The target is a four helix bundle protein from Spirosomataceae.

Target sequence: MNDSTPSKTQDEFAEMLFQRIKSFGLRCIPVCDNLFQKSLSAKNIAGQLVRSSASSVANYRAARRSRSSKEFFAKLSIVIEELDESLFWLEYSIDANFHQESKLKNLIDEGSEILKILSKSRKTVGDALQRKNNLPD

Starting binder: SILEEAEEFLDSVKGVNEEFLEKVKDFLRELAKKPENEPYIKDFLEEIKEEPSEENILAIVIALVEGGELIEQMIKEIKNN

The predicted pose of the binder on its target:
């Protein structure tokens, strides 16, 4: 082990966010299962929601293994897109009267909070990348 | 010191989980062990002063830990050793 290994505290923050994203994705599963029992259109929404929510979890896990700021930025962009899509399908299921807003509110609120965190992190990394690209070599 | 300034600011933050704020201070103390990290602590402080919410603080920490120059530098050192 060399001294360059991230500290216990640094790993803890990355793990905290991952567990929040994973919990969000897992909480979408019973929503998808309920949708699957309804109409053809509800089954289609369930398929889209399970795919996008699971993809957001998997891609954030992959983002943690990035070897550069540029790779991390690109993978965060994918996570953000999949999470935003997940929020769309949750809200769409409410608008279509397949779920009550009161039942999904806390899940949507958590997903929205995670999305804000990821978007700010991406912007911060992106700003640093732009500053680096503007420096003479 | 910029570490003392950042810790004092975090002590003044209201409406944020105290255990979380202590973990952030631990992170900053680890960064401060190497003087070359002071610009990151300064940038962190400037960013969180704009919005001292738990969400914003976590987002900046994640950017520093996972995707900033610090992470790239540590990866290069691991590969070269």
């Amino acid at each position: 082990m060399n001294d360059s290994t991230p500290s216990k505290t640094q790993d803890e923050f990355a793990e905290m966010l991952f567990q929040r994203i994973k919990s969000f994705g897992l909480r979408c599963i019973p929503v998808c299962d309920n949708l699957f029992q309804k109409s053809l259109s509800a089954k289609n929404i369930a398929g889209q929601l399970v795919r996008s929510s699971a993809s957001s979890v998997a891609n954030y896990r992959a983002a943690r293994r990035s070897r550069s700021s540029k790779e991390f930025f690109a993978k965060l962009s994918i996570v953000i897109e999949e999470l935003d899509e997940s929020l769309f399908w949750l809200e769409y299921s409410i608008d279509a009267n397949f779920h009550q807003e009161s039942k999904l509110k806390n899940l949507i609120d958590e997903g929205s909070e995670i999305l804000k965190i990821l978007s700010k992190s991406r912007k911060t990394v992106g700003d640093a990348l732009q500053r680096k690209n503007n420096l003479p070599d | 010191s910029i570490l003392e300034e950042a810790e004092e600011f975090l002590d003044s933050v209201k409406g944020v989980n105290e255990e979380f704020l202590e973990k952030v201070k631990d992170f900053l103390r680890e960064l401060a062990k190497k003087p070359e990290n002071e610009p990151y602590i300064k940038d962190f402080l400037e960013e969180i002063k704009e919005e001292p919410s738990e969400e914003n603080i976590l987002a900046i920490v994640i950017a520093l830990v996972e995707g900033g120059e610090l992470i790239e530098q540590m990866i290069k050192e691991i590969k070269n050793n």

All structures and effects on binding reported here come from computation, not experiment.

With the binder swaps Ser53→Thr and Glu66→Ala, predicted affinity for the target decreases. In the parent, here the starting binder, loop residue Ser53 makes no steady contact, while Glu66 on helix 4 rests against target Phe72. Alanine may be too short to reach that ring, but this design cannot be placed reliably on the target.

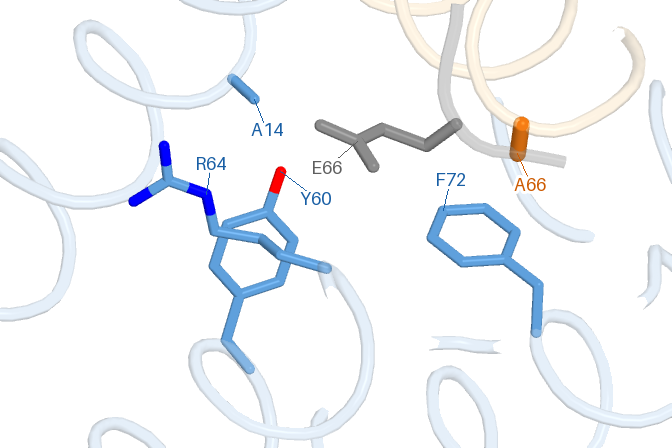
Glu66→Ala near target Arg64 and Phe72, with the old side chain gray, the new one orange and target residues blue. The close-ups each come from a single predicted structure, whose polar contacts are dashed; the description keeps to bonds found in a majority of the models.

Following Phe20→Val and Glu77→Ser, the binder is expected to bind much less tightly. Phe20 on helix 2 lies against target Phe13 and Met16, whereas Glu77 on helix 5 has no regular partner. The new contacts are uncertain, though the small, branched valine plausibly covers less of this hydrophobic patch.

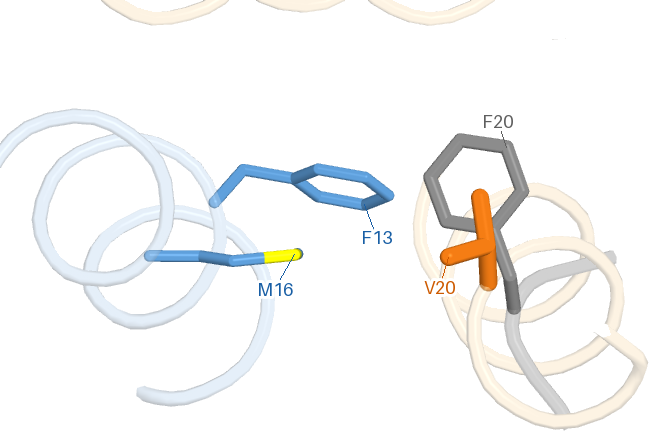
Phe20→Val beside target Phe13 and Met16.

With Phe20→Tyr, Val24→Leu and Lys79→Trp applied, modelled binding is reduced. The parent's Phe20 and Val24 both meet target Phe13, and its Lys79 on helix 5 makes no lasting contact. An added hydroxyl and a larger aliphatic group could crowd the target ring, but no dependable pose shows this.

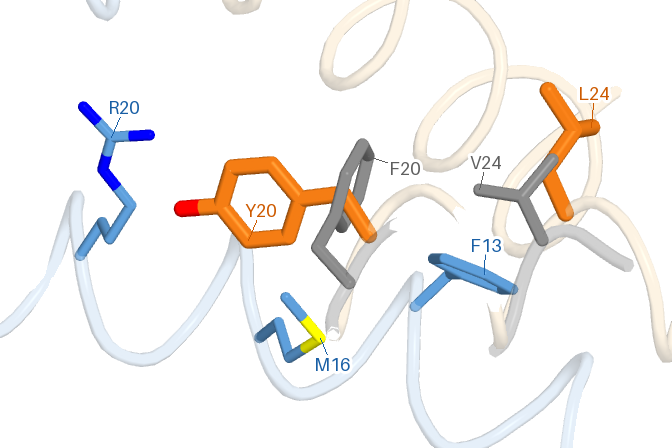
Phe20→Tyr and Val24→Leu laid onto the parent's pose, with target Phe13, Met16 and Arg20.

In the event of Gly67→Ser and Glu69→Gln, affinity is predicted to fall. Both original residues sit in a binder loop and only graze target Ser69. Those slight contacts do not explain the loss, and the design's placement is unresolved.

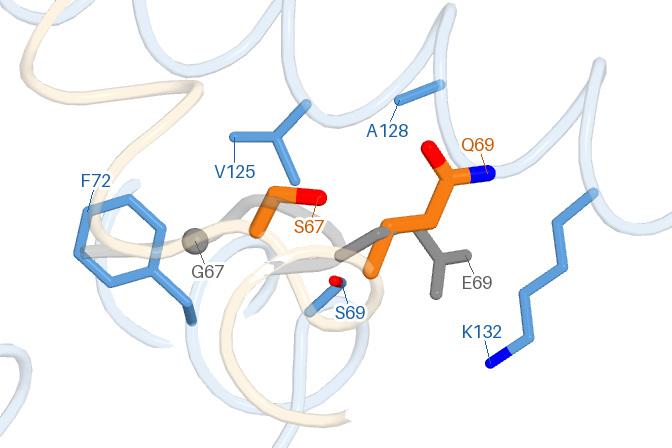
Gly67→Ser and Glu69→Gln near target Ser69, Phe72 and Lys132.

After Asn17→Asp, Glu55→Gln and Ala59→Lys, the binder is computed to hold the target less tightly. Loop residue Asn17 has no steady partner. On helix 4, Glu55 touches target Ile117 near the like-charged Glu113, and Ala59 fits against target Ile117 and Lys120, with a backbone hydrogen bond to Ser121. No clear pose emerges, but lysine's bulk in that close fit may outweigh any relief of repulsion.

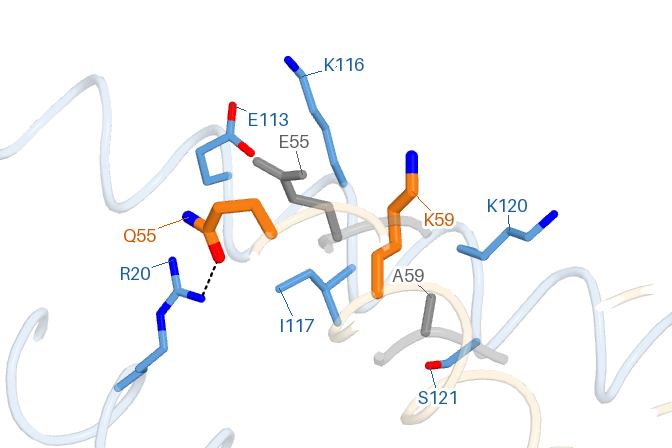
Glu55→Gln and Ala59→Lys with target Glu113, Ile117, Lys120 and Ser121.

With Leu58→Phe and Glu69→Asp applied, predicted binding is roughly maintained. Leu58 on helix 4 contacts only target Ile117, while phenylalanine also reaches Phe13, Met16 and Leu17. In the binder loop, Asp69 meets target Ser68 and hydrogen bonds to both the backbone and side chain of target Ser69. The added contacts bring no clear net gain, so the parent is kept.

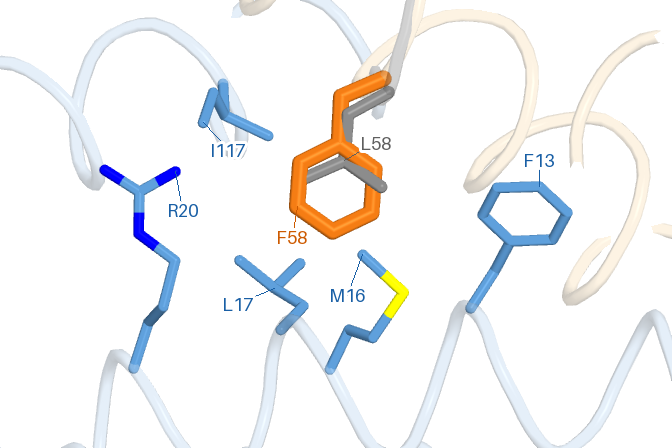
Leu58→Phe among target Phe13, Met16, Leu17 and Ile117.

Given Phe20→Met and Glu77→Asp, affinity is expected to decrease. Of the two binder positions, only 20 steadily contacts the target, at Phe13 and Met16. Methionine remains hydrophobic but exchanges a rigid ring for a flexible chain. The bound arrangement is uncertain, and neither swap can be singled out as the cause.

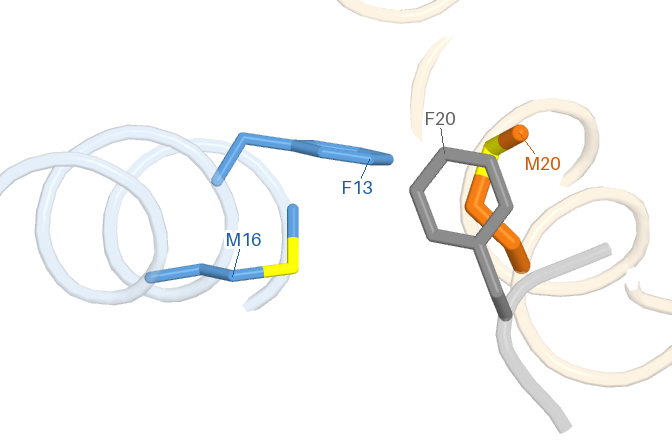
Phe20→Met beside target Phe13 and Met16.

Following Ile62→Met and Glu72→Thr, the binder is predicted to bind less tightly. Ile62 on helix 4 nestles against target Phe13 and Leu17, and Glu72 on helix 5 has no persistent contact. Branched isoleucine may suit this surface better than the longer methionine, whose contacts cannot be established.

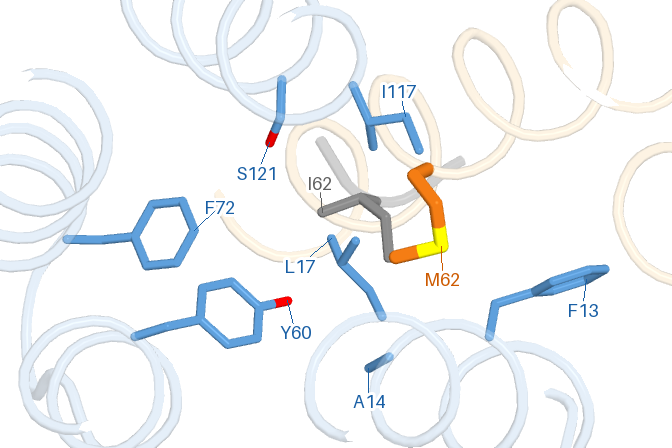
Ile62→Met among target Phe13, Ala14, Leu17 and Ser121.

With Lys23→Asn and Gly67→Met in place, computed binding is reduced. Lys23 on helix 2 runs along target Glu12 and Phe13 and forms a salt bridge with the glutamate. Short, neutral asparagine cannot keep that bridge, and methionine adds bulk to the binder loop near target Ser69. Either could matter, as the design has no trustworthy pose.

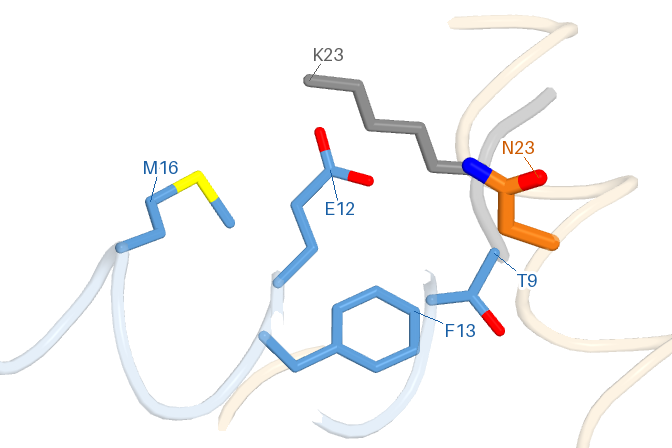
Lys23→Asn near target Glu12 and Phe13.

In the event of Lys23→Arg, Gly68→Tyr and Glu77→Leu, modelled affinity decreases. Arginine retains the positive charge that pairs with target Glu12, and the parent's Gly68 and Glu77 make no steady contacts. With the new geometry undetermined, the contacts offer no clear explanation.

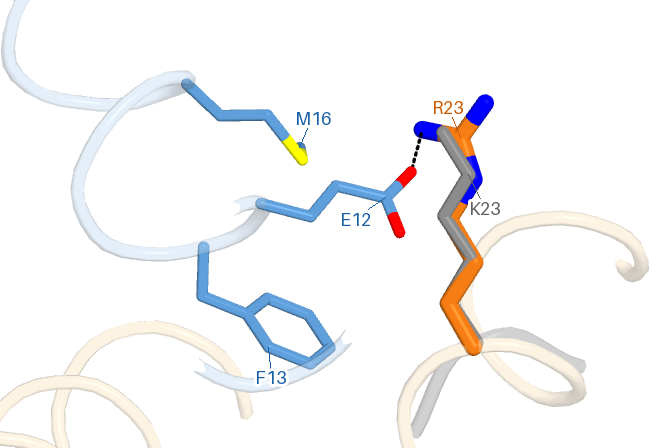
Lys23→Arg near target Glu12, Phe13 and Met16.

After Ala59→Val, Ala63→Gln and Gly67→Leu, the binder is expected to bind far less tightly. The two alanines of helix 4 face target Ile117, Lys120 and Thr124, and binder Gly67 brushes target Ser69. Enlarging all three may hold the helices apart, although the design's position cannot be fixed.

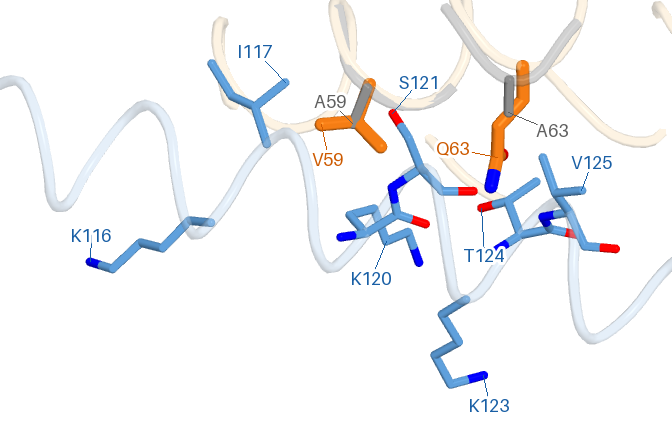
Ala59→Val and Ala63→Gln laid onto the parent's pose, with target Ile117, Lys120, Ser121 and Thr124.

With Val61→Phe and Glu72→Thr applied, binding is predicted to weaken. Val61 on helix 4 already touches target Phe13, so there may be little room for a ring. No reliable pose tests this, and Glu72→Thr, shared with an earlier unfavorable design, may also contribute.

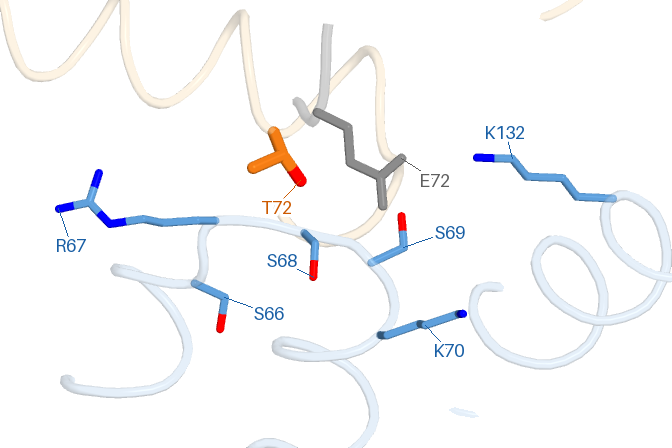
Glu72→Thr near target Arg67, Ser68, Ser69 and Lys132.

Given Glu47→Gln and Ile60→Trp, computed affinity drops sharply. Glu47 on helix 3 forms a salt bridge with target Lys120, and Ile60 on helix 4 lies against target Lys120 and Thr124. Losing a charge while adding a large indole may disrupt this patch, though the resulting contacts are unknown.

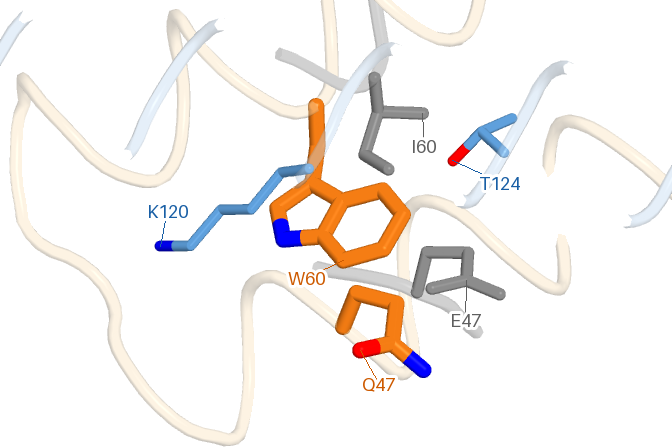
Glu47→Gln and Ile60→Trp with target Lys120 and Thr124.

Following Ala63→Leu, Glu66→Tyr and Glu77→Leu, the binder is predicted to bind much less tightly. In the parent, Ala63 meets target Thr124 and Glu66 meets target Phe72, while Glu77 has no stable partner. Added bulk along helix 4 is again a plausible cause, but no credible pose confirms it.

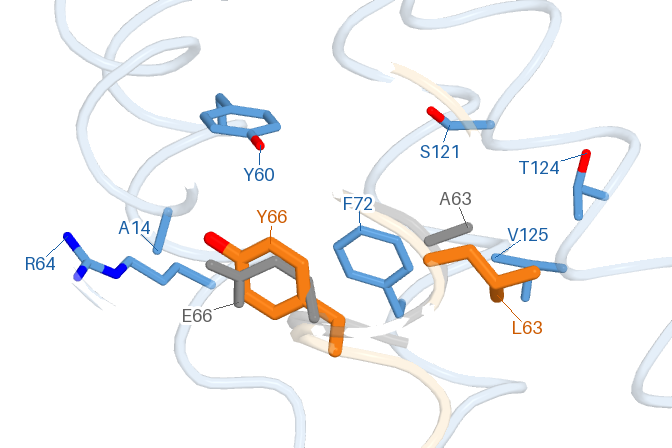
Ala63→Leu and Glu66→Tyr with target Arg64, Phe72 and Thr124.

With Phe20→Met, Val65→Thr and Glu69→Asp applied, modelled binding is greatly enhanced. Met20 keeps contact with target Phe13 but not Met16. On helix 4, the polar Thr65 lies against target Asp11, where valine met Gln10. Binder Asp69 again contacts target Ser68 and hydrogen bonds to Ser69, and now adds a backbone-to-backbone hydrogen bond with target Arg67. Its short carboxylate side chain is well suited to a loop's hydroxyl and backbone groups.

The binder also shifts. Its Asn17 and Glu19 reach target Phe13, bringing Glu19 near the like charge of target Glu12. Binder Val24 leaves target Phe13, binder Phe27 leaves target Gln10, and binder Glu47 loses its bridge to target Lys120. Phe20→Met and Glu69→Asp each appeared earlier without a net gain, which points to Val65→Thr or to the combination, but isolates neither. This design becomes the parent.

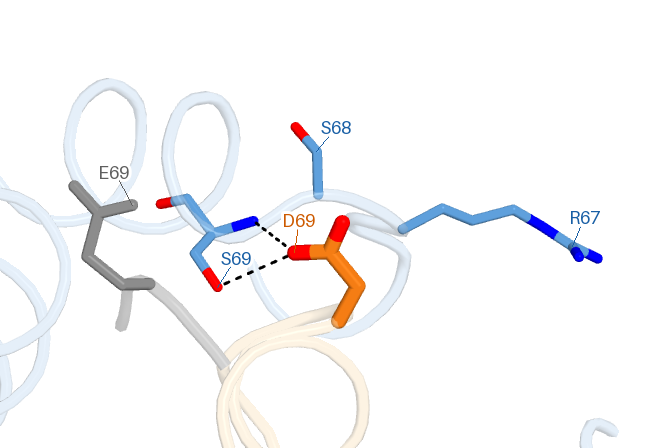
Glu69→Asp with target Arg67, Ser68 and Ser69, the old binder laid onto the new pose.

In the event of Glu47→Lys and Lys76→Glu, affinity is predicted to increase. In the shifted parent, Glu47 hydrogen bonds to target Thr124. Lysine rests on that threonine and forms a salt bridge with target Asp127, which may outweigh repulsion from nearby target Lys123. Position 76 on helix 5 has no steady contact before or after, so Lys47 is the likelier contributor, though it is not tested alone. Elsewhere, binder Glu55 gains contact with target Lys120, binder Gly67 and Leu70 lose backbone hydrogen bonds to target Ser69, and binder Met74 leaves target Ala128. Both swaps are carried forward.

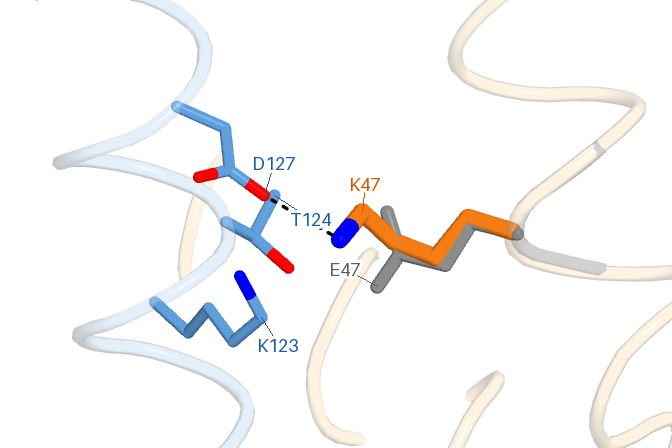
Glu47→Lys with target Lys123, Thr124 and Asp127.

Following Leu58→Ile, Ile60→Lys and Gln73→Asp, the binder is expected to bind far less tightly than its parent. Ile58 contacts target Met16 as well as Ile117, and Lys60 hydrogen bonds to target Thr124, which isoleucine only skimmed. On helix 5, Asp73 loses glutamine's faint contacts with target Ser69, Leu129 and Lys132. The pose moves again: binder Asn17 and Glu19 leave target Phe13, binder Val24 returns to it, and binder Gly67 regains its bond to target Ser69. This partial reversal may cost more than the local contacts add, and the swaps are dropped.

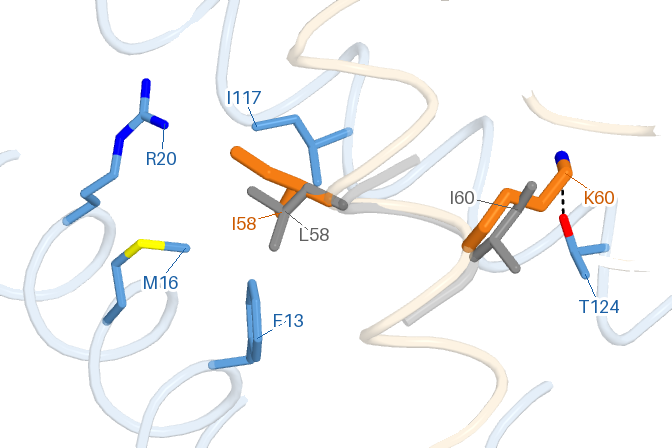
Leu58→Ile and Ile60→Lys with target Met16, Ile117 and Thr124.

The best design carries Phe20→Met, Glu47→Lys, Val65→Thr, Glu69→Asp and Lys76→Glu. Its interface is modelled with confidence, and its predicted binding is far stronger than at the start.

Final binder: SILEEAEEFLDSVKGVNEEMLEKVKDFLRELAKKPENEPYIKDFLEKIKEEPSEENILAIVIALTEGGDLIEQMIEEIKNN

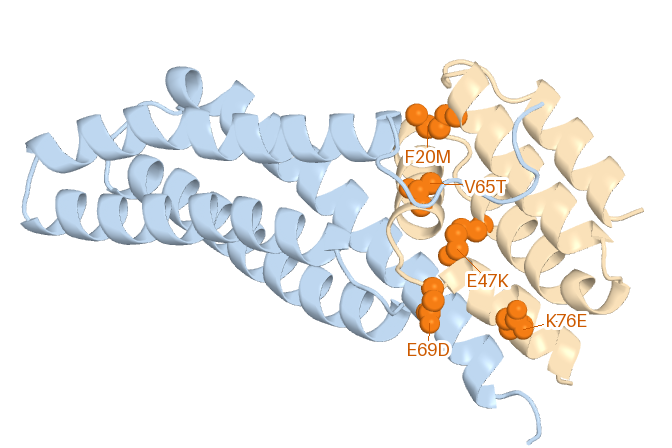
The final complex, with the target pale blue, the binder pale orange and side chains that differ from the start as orange spheres.

The predictions favor a binder whose helix 4 fits closely against the target. Aliphatic Leu58, Val61 and Ile62 cover target Ile117, Phe13 and Leu17, while small Ala59 and Ala63 face the target helix from Ile117 to Thr124. Binder Asn17, Glu19, Met20 and Lys23 gather around target Phe13, and binder Leu70 covers target Val125 and Ala128.

Around this core, the favored side chains are polar and complementary. Binder Thr65 meets target Asp11, and binder Asp69 hydrogen bonds to the target loop from Arg67 to Ser69, both best kept together with Met20. Salt bridges join binder Lys23, Asp43, Lys47, Glu51 and Glu66 to target Asp11, Arg131, Asp127, Lys120 and Arg64, respectively. The useful charge at binder position 47 appears to depend on the pose.

The predictions disfavor designs that enlarge binder positions 59 or 63, put tryptophan or lysine at 60, shrink 20 to valine, or remove the charge at 23 or 66. Each of these swaps comes with others, so the individual cautions are inferences, and extra contacts alone do not ensure stronger predicted binding.